# Mutating a minibinder against a DUF1805 protein

The starting design was a helical minibinder of 70 residues that lay with its first and third helices against the target, a DUF1805 domain-containing protein from Planctomycetota. All structures and binding effects described here were computed, not measured.

Target sequence: MSLTKLGYSHRILETPYGPVLGCSYRWPTGQYCAIHTDQGILGCGLYDCEVATKFSMPVAIARGTPDKPLREPEDLLEAKVAEVSEAAMQAGVVPGMTGLEAIAKLLRFS

Starting design: SDEERERRLFDRIGRMLARWAREMEKYLPPEDARQMRRLMDEAEDGDLEKIAAAIQQLLALMFFARFRNQ

Structure prediction before any mutation:
Amino acid sequence: MSLTKLGYSHRILETPYGPVLGCSYRWPTGQYCAIHTDQGILGCGLYDCEVATKFSMPVAIARGTPDKPLREPEDLLEAKVAEVSEAAMQAGVVPGMTGLEAIAKLLRFS
Amino acid sequence: SDEERERRLFDRIGRMLARWAREMEKYLPPEDARQMRRLMDEAEDGDLEKIAAAIQQLLALMFFARFRNQ
Repeated sequence: MSLTKLGYSHRILETPYGPVLGCSYRWPTGQYCAIHTDQGILGCGLYDCEVATKFSMPVAIARGTPDKPLREPEDLLEAKVAEVSEAAMQAGVVPGMTGLEAIAKLLRFS
Repeated sequence: SDEERERRLFDRIGRMLARWAREMEKYLPPEDARQMRRLMDEAEDGDLEKIAAAIQQLLALMFFARFRNQ
């Protein structure tokens, strides 16, 4: 049974800074999505940056709008980063940048 | 090749997740810690479905369960 039949899907997203792993999760009462890299995670608002900071995990949380909810990992690229863990901040990710800009910082492009 | 490049990405993500799982094990009930370890070990093989399952389980254990139990 594939994970897509259980409300999970993934795909490789090509970005100007290299490939990343896009994930989408759905269940009857909700959903979330994330982009994983080998340097950290860009996710929706269900992540917890205090937990990520405690474990030295680079995590940036993006927030959607009513017109552009975060349903698929591609949506994260245009969304605005709202929160960052300490490790993500040390990589250069700051609130207000786009998800794509955050990916660039995590993968060490300027 | 593109296939080799993608395989390397999955391997690096799997190793990063395993490192984080080892940091977290001490804060989980023993049964949950064993489950996380099994998933992380499977993810280190680079199998995409196993990496995805491990990511989902890690997120549930780290973020959703802690958030709901505060």

Along helix 1, the binder's Arg5 and Arg12 formed salt bridges with target Glu14 and Asp38. Its Leu9, Phe10 and Ile13 covered strand residues including target Val20 and Leu21, and its Trp20 rested on target Ile41, Met57 and Pro58. Helix 3 reached target Tyr8, Tyr25, Leu46 and Tyr47.

Each step mutated the running best and was compared with it. Mutations carried forward only when a step produced a new running best. Below, residues belong to the binder unless marked as the target's.

## Step 1. Positions 6, 20 and 55

With arginine in place of Glu6, glutamate in place of Trp20 and leucine in place of Ile55, predicted affinity fell. No reliable pose emerged. Putting a charge where tryptophan had covered the target's nonpolar Ile41, Met57 and Pro58 was a plausible cause, though it was not tested alone.

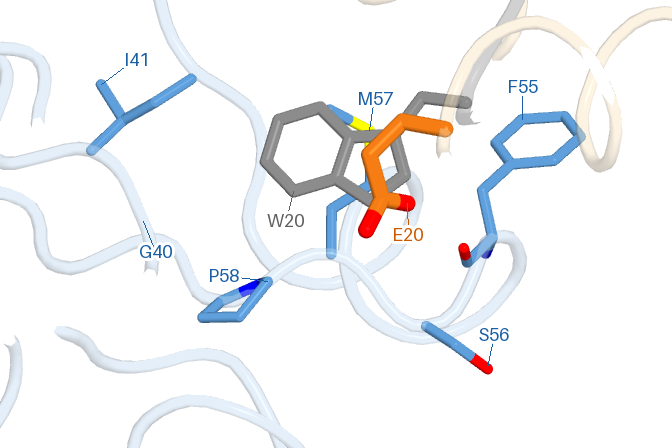
Glutamate (orange) in place of Trp20 (gray), with target residues including Ile41, Met57 and Pro58 in blue. Only one of the repeated predictions is pictured each time, with dashes for its possible hydrogen bonds; the text follows the consensus of the predictions, so the two can differ.

## Step 2. Position 27

Histidine in place of Tyr27 came out ahead in the prediction and became the running best. Both rings, on helix 1, lay against target Phe55. Elsewhere, Met62 gained target Tyr47 and Val51, while Phe63 lost target Tyr47. The smaller ring may have let the helices settle differently.

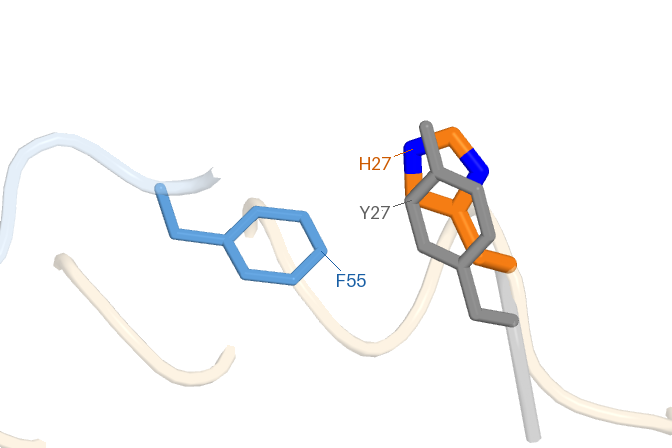
Histidine in place of Tyr27, beside target Phe55.

## Step 3. Position 56

Valine in place of Gln56 left predicted affinity about level, and was not kept. Valine preserved this helix 3 position's contact with target Tyr25, although Leu59 lost its own. The glutamine amide seemed dispensable in this pose.

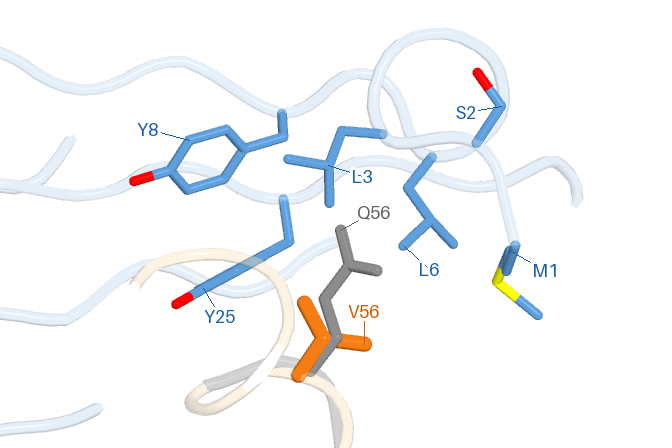
Valine in place of Gln56, near target Tyr8 and Tyr25.

## Step 4. Positions 5, 10 and 12

Tyrosine in place of Arg5, tryptophan in place of Phe10 and histidine in place of Arg12 gave what was expected to be a much weaker binder. Its placement became uncertain. The arginines that bridged to target Glu14 and Asp38 were gone, and tryptophan may have crowded target Ile12 and Leu21.

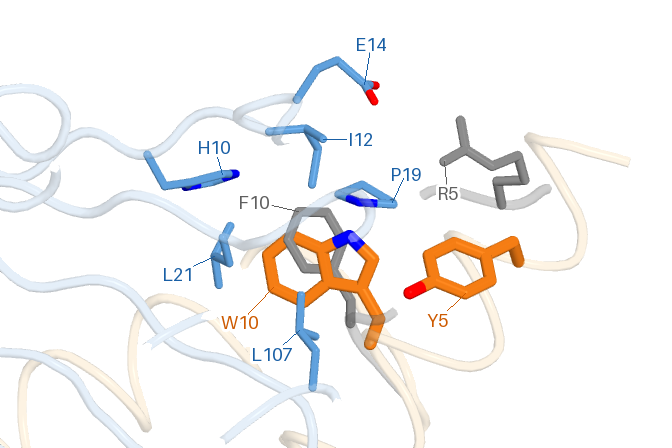
Tryptophan in place of Phe10 and tyrosine in place of Arg5, near target Ile12, Glu14 and Leu21.

## Step 5. Position 20

The predicted effect of phenylalanine in place of Trp20 was negative. The new ring kept target Met57 and Pro58 but exchanged target Ile41 for Ser56. A single ring was probably too small to span the patch that tryptophan covered.

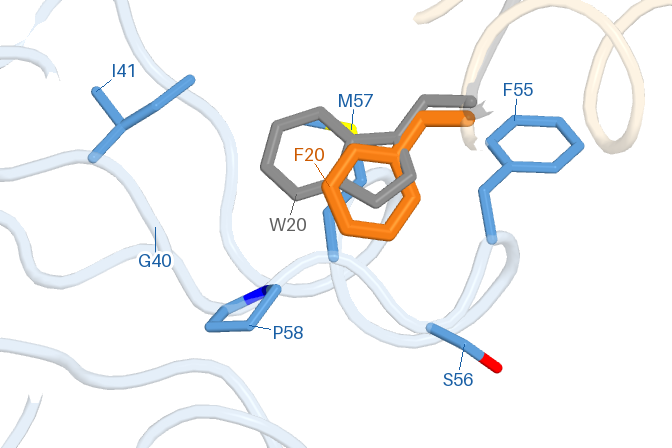
Phenylalanine in place of Trp20, near target Ile41, Ser56, Met57 and Pro58.

## Step 6. Positions 48, 55 and 59

Asparagine in place of Leu48, leucine in place of Ile55 and isoleucine in place of Leu59 made little predicted difference and were dropped. Position 48 left target His10, positions 55 and 59 left target Tyr25, and position 59 traded target Tyr32 for His36. Helix 3 apparently tolerated some repacking.

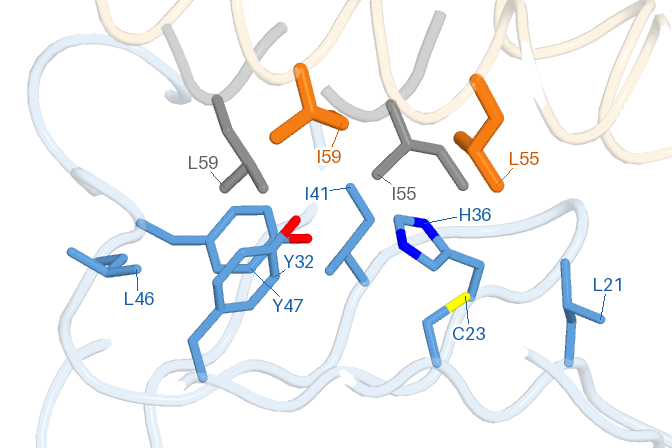
Isoleucine in place of Leu59 and leucine in place of Ile55, near target Tyr32, His36 and Tyr47.

## Step 7. Positions 23, 26 and 41

Predicted affinity rose with arginine in place of Glu23, proline in place of Lys26 and glutamate in place of Asp41, making a new running best. Glu23 had only grazed target Phe55. Arginine, a long hydrogen-bond donor, bonded to that residue's backbone and lay against both it and target Ser56.

Positions 26 and 41 had no lasting target contact, so arginine was the likeliest contributor, without being isolated. The pose also shifted, bringing Phe63 onto target Tyr47 and Val51.

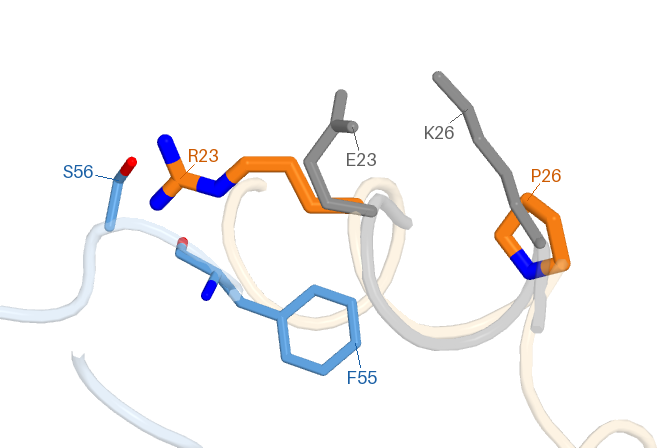
Arginine in place of Glu23 and proline in place of Lys26, with target Phe55 and Ser56.

## Step 8. Positions 27, 63 and 66

A design with leucine in place of His27, histidine in place of Phe63 and methionine in place of Arg66 came out far behind in the prediction. Leucine still touched target Phe55, but the binder moved. Position 63 gave up target Tyr47, Val51 and Met57 for Leu46, and loop position 66 lost a salt bridge to target Asp48. A polar ring may have suited that largely hydrophobic patch poorly.

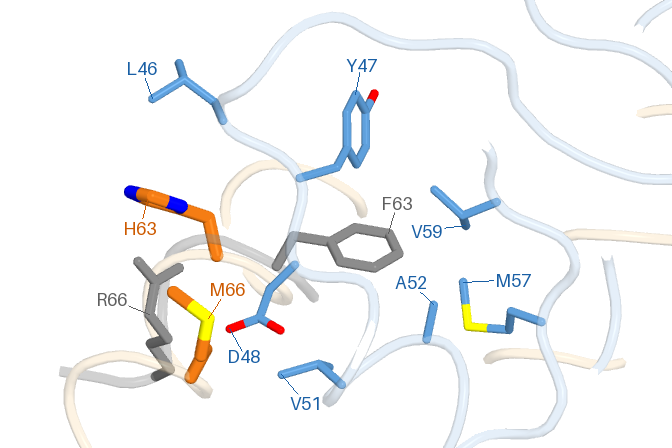
Histidine in place of Phe63 and methionine in place of Arg66, near target Tyr47, Asp48 and Val51.

## Step 9. Positions 12, 64 and 66

Histidine in place of Arg12, with tryptophan in place of both Phe64 and Arg66, was inferior by the predicted score. The salt bridges to target Asp38 and Asp48 disappeared, and neither tryptophan found a stable contact. Helix 1 reached target Phe109 in a shifted pose, which apparently did not compensate.

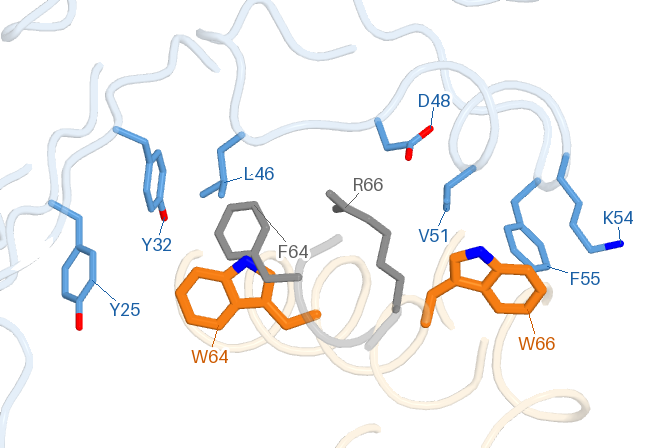
Tryptophan in place of Phe64 and Arg66, with target Tyr32, Leu46 and Asp48.

## Step 10. Positions 6, 56 and 64

Predicted affinity held steady with alanine in place of Glu6, alanine in place of Gln56 and threonine in place of Phe64, so none was retained. The alanines still touched target Ile12 and Tyr8, respectively. Gln56's hydrogen bond to target Tyr32 and Phe64's packing on target Tyr32 and Leu46 were lost, suggesting that neither was essential.

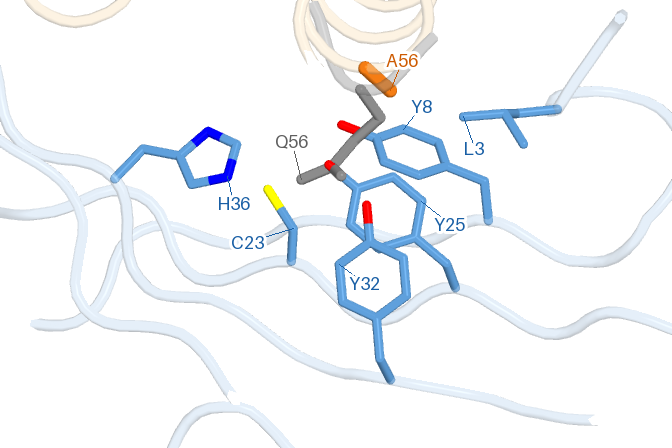
Alanine in place of Gln56, near target Tyr8, Tyr25 and Tyr32.

## Step 11. Positions 23, 49 and 63

Glutamate in place of Arg23, glutamine in place of Glu49 and leucine in place of Phe63 lowered predicted affinity. Glutamate could not donate the hydrogen bond to target Phe55's backbone. As the pose shifted, leucine left target Tyr47, Val51 and Met57 for Leu46, as histidine had in step 8. Either loss could explain the result, since position 49 stayed clear of the target.

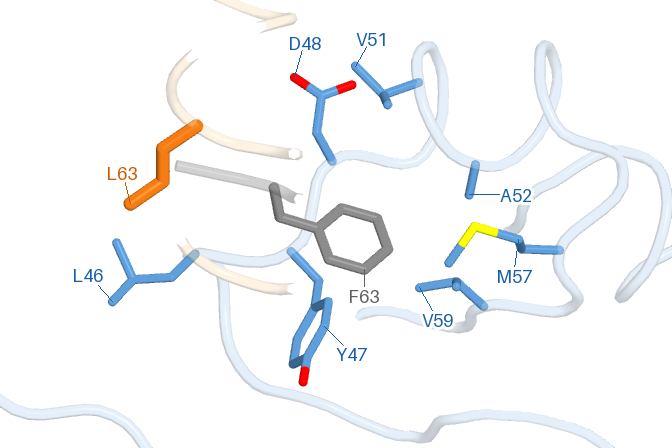
Leucine in place of Phe63, near target Leu46, Tyr47, Val51 and Met57.

## Step 12. Positions 49, 60 and 64

Aspartate in place of Glu49, isoleucine in place of Ala60 and threonine in place of Phe64 had a positive predicted effect, and all three entered the running best. The shorter acid formed a hydrogen bond to target His10, which glutamate had not engaged. Isoleucine brushed target Leu46, while threonine again gave up the phenylalanine's contacts. Glu6 also bonded to target His10, so new polar contacts may have driven the gain.

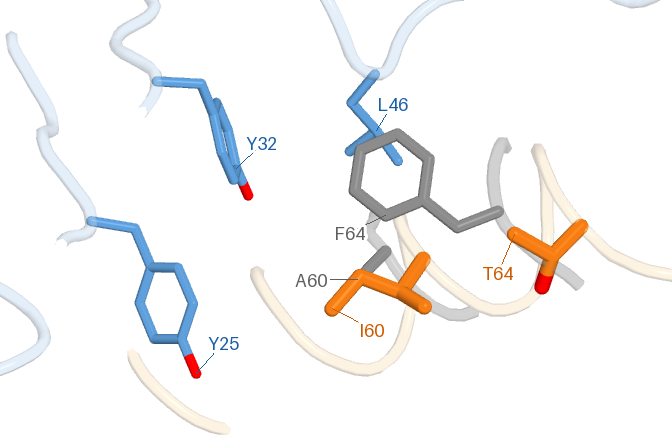
Threonine in place of Phe64 and isoleucine in place of Ala60, with target Tyr32 and Leu46.

## Step 13. Position 5

Histidine in place of Arg5 came out roughly even in the prediction and was set aside. The salt bridge to target Glu14 gave way to packing on target Pro19, and Ala52 and Ala53 gained contacts with target Tyr8. The bridge therefore looked replaceable.

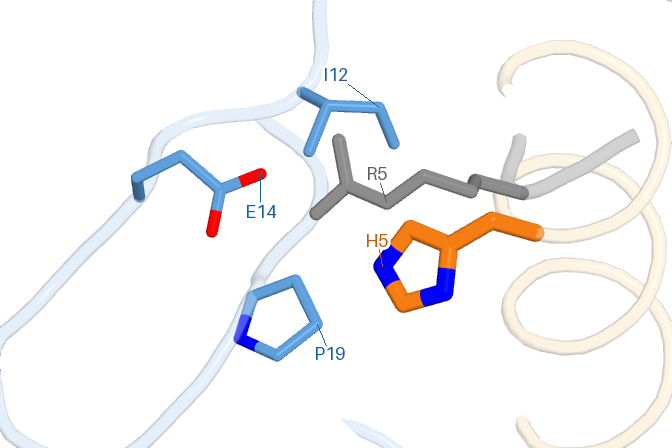
Histidine in place of Arg5, near target Glu14 and Pro19.

## Step 14. Position 49

With lysine in place of Asp49, the design was expected to be a weaker binder. The hydrogen bond to target His10 vanished, as did Gln56's packing on target Tyr32. This single mutation supported the idea that a short acid suited the target's histidine better than a long cation did.

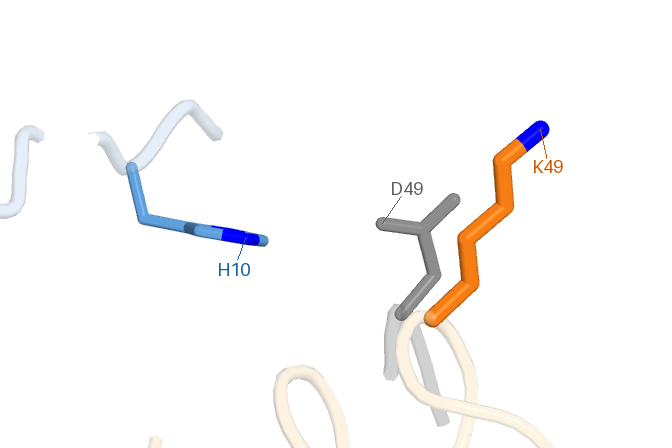
Lysine in place of Asp49, with target His10.

## Step 15. Positions 2, 12 and 52

Predicted affinity fell sharply with proline in place of Asp2, glutamine in place of Arg12 and leucine in place of Ala52. Position 2 had hardly touched the target. Neutral glutamine stayed on target Asp38 without the salt bridge. Leucine kept target Tyr8 and His10, but its bulk may have displaced Glu6 and Phe10, both of which lost that histidine.

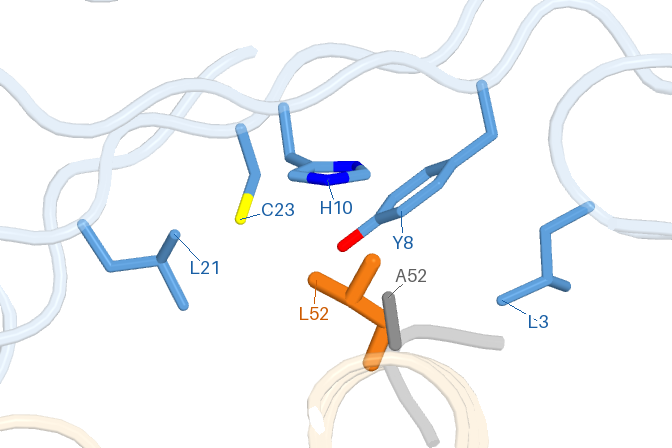
Leucine in place of Ala52, near target Tyr8 and His10.

## Step 16. Position 20

Methionine in place of Trp20 had a strongly negative predicted effect. It held target Met57 but lost target Gly40, Ile41 and Pro58, and nearby Met16 and Arg23 also lost packing. Together with step 5, this suggested that the site needed tryptophan's broad, flat surface as well as its hydrophobicity.

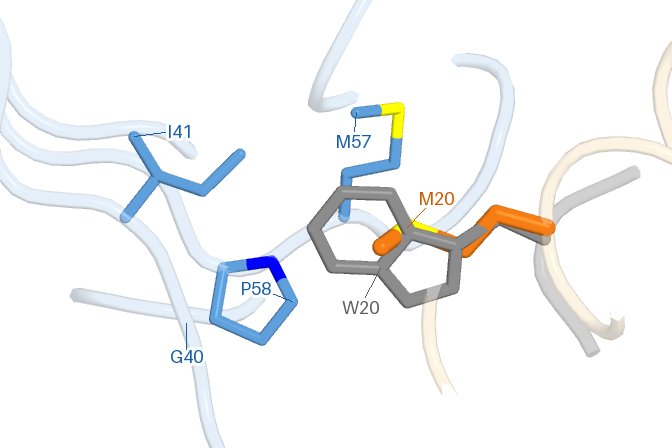
Methionine in place of Trp20, near target Gly40, Ile41, Met57 and Pro58.

## Step 17. Positions 53, 59 and 62

Threonine in place of Ala53, serine in place of Leu59 and leucine in place of Met62 came out ahead in the prediction and were carried forward. Leu59 had packed against target His36 and Ile41, whereas serine hydrogen-bonded to target His36 and Tyr47, plausibly satisfying polar groups on their rings. Threonine reached target Leu3, and position 62 still only skimmed target Val51 and Met57. No mutation could be credited separately.

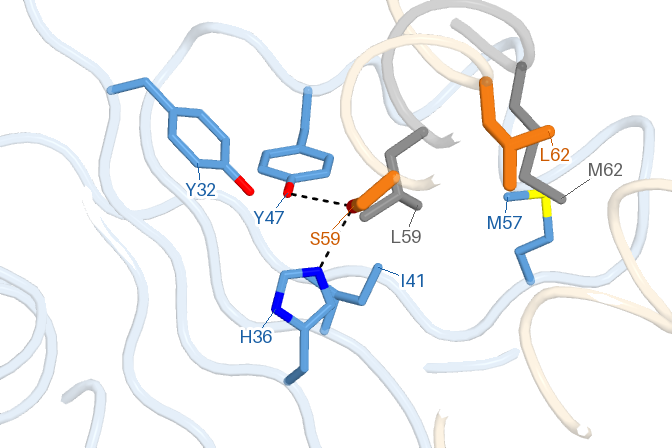
Serine in place of Leu59 and leucine in place of Met62, near target His36, Tyr47 and Met57.

## Step 18. Positions 9, 55 and 56

Valine in place of Leu9, alanine in place of Ile55 and glutamate in place of Gln56 sent predicted affinity steeply down. The smaller side chains at positions 9 and 55 lost target Val20 and Leu21, respectively. Glutamate lost target Cys23 and the hydrogen bond to target Ser9's backbone. Thinner packing over the strands and the added charge could both have contributed.

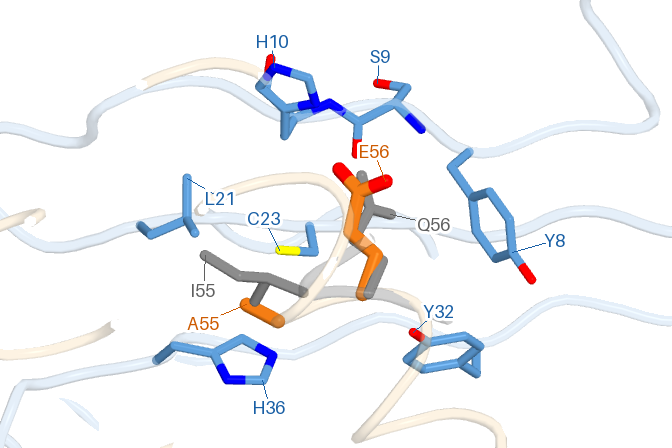
Glutamate in place of Gln56 and alanine in place of Ile55, near target Ser9, Leu21 and Cys23.

## The final design

The best design overall came from step 17 and combined the mutations of steps 2, 7, 12 and 17. It had a confidently modelled interface and was expected to be a much stronger binder than the start.

Final design: SDEERERRLFDRIGRMLARWARRMEPHLPPEDARQMRRLMEEAEDGDLDKIATAIQQLSILLFTARFRNQ

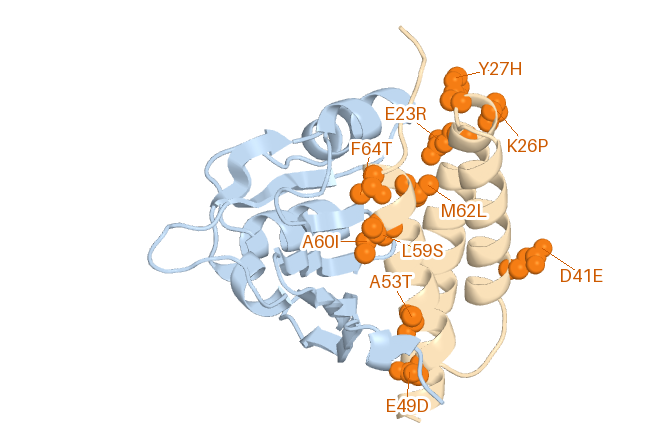
The final complex, with the target pale blue, the binder pale orange and side chains that differ from the start as orange spheres.

## What the target wanted

On helix 1, the predictions favored Trp20 over target Ile41, Met57 and Pro58, and His27 beside target Phe55. On helix 3, they favored Asp49 by target His10, although the final model showed packing there instead of a hydrogen bond. Single mutations supported all three.

Grouped mutations pointed, less firmly, to Arg12 opposite target Asp38, Arg23 at the backbone of target Phe55, and a small hydroxyl at position 59 between target His36 and Tyr47. They also favored full-sized hydrophobic side chains at positions 9 and 55 over the strands, and Phe63 against target Tyr47, Val51 and Met57. Positions 5 and 64 seemed more permissive.

The predictions argued most clearly against smaller side chains at position 20 and lysine at position 49. Removing Arg12's charge, replacing Phe63, enlarging Phe10 or Ala52, and putting an acid at position 56 appeared only in groups with lower predicted affinity, and so warranted caution.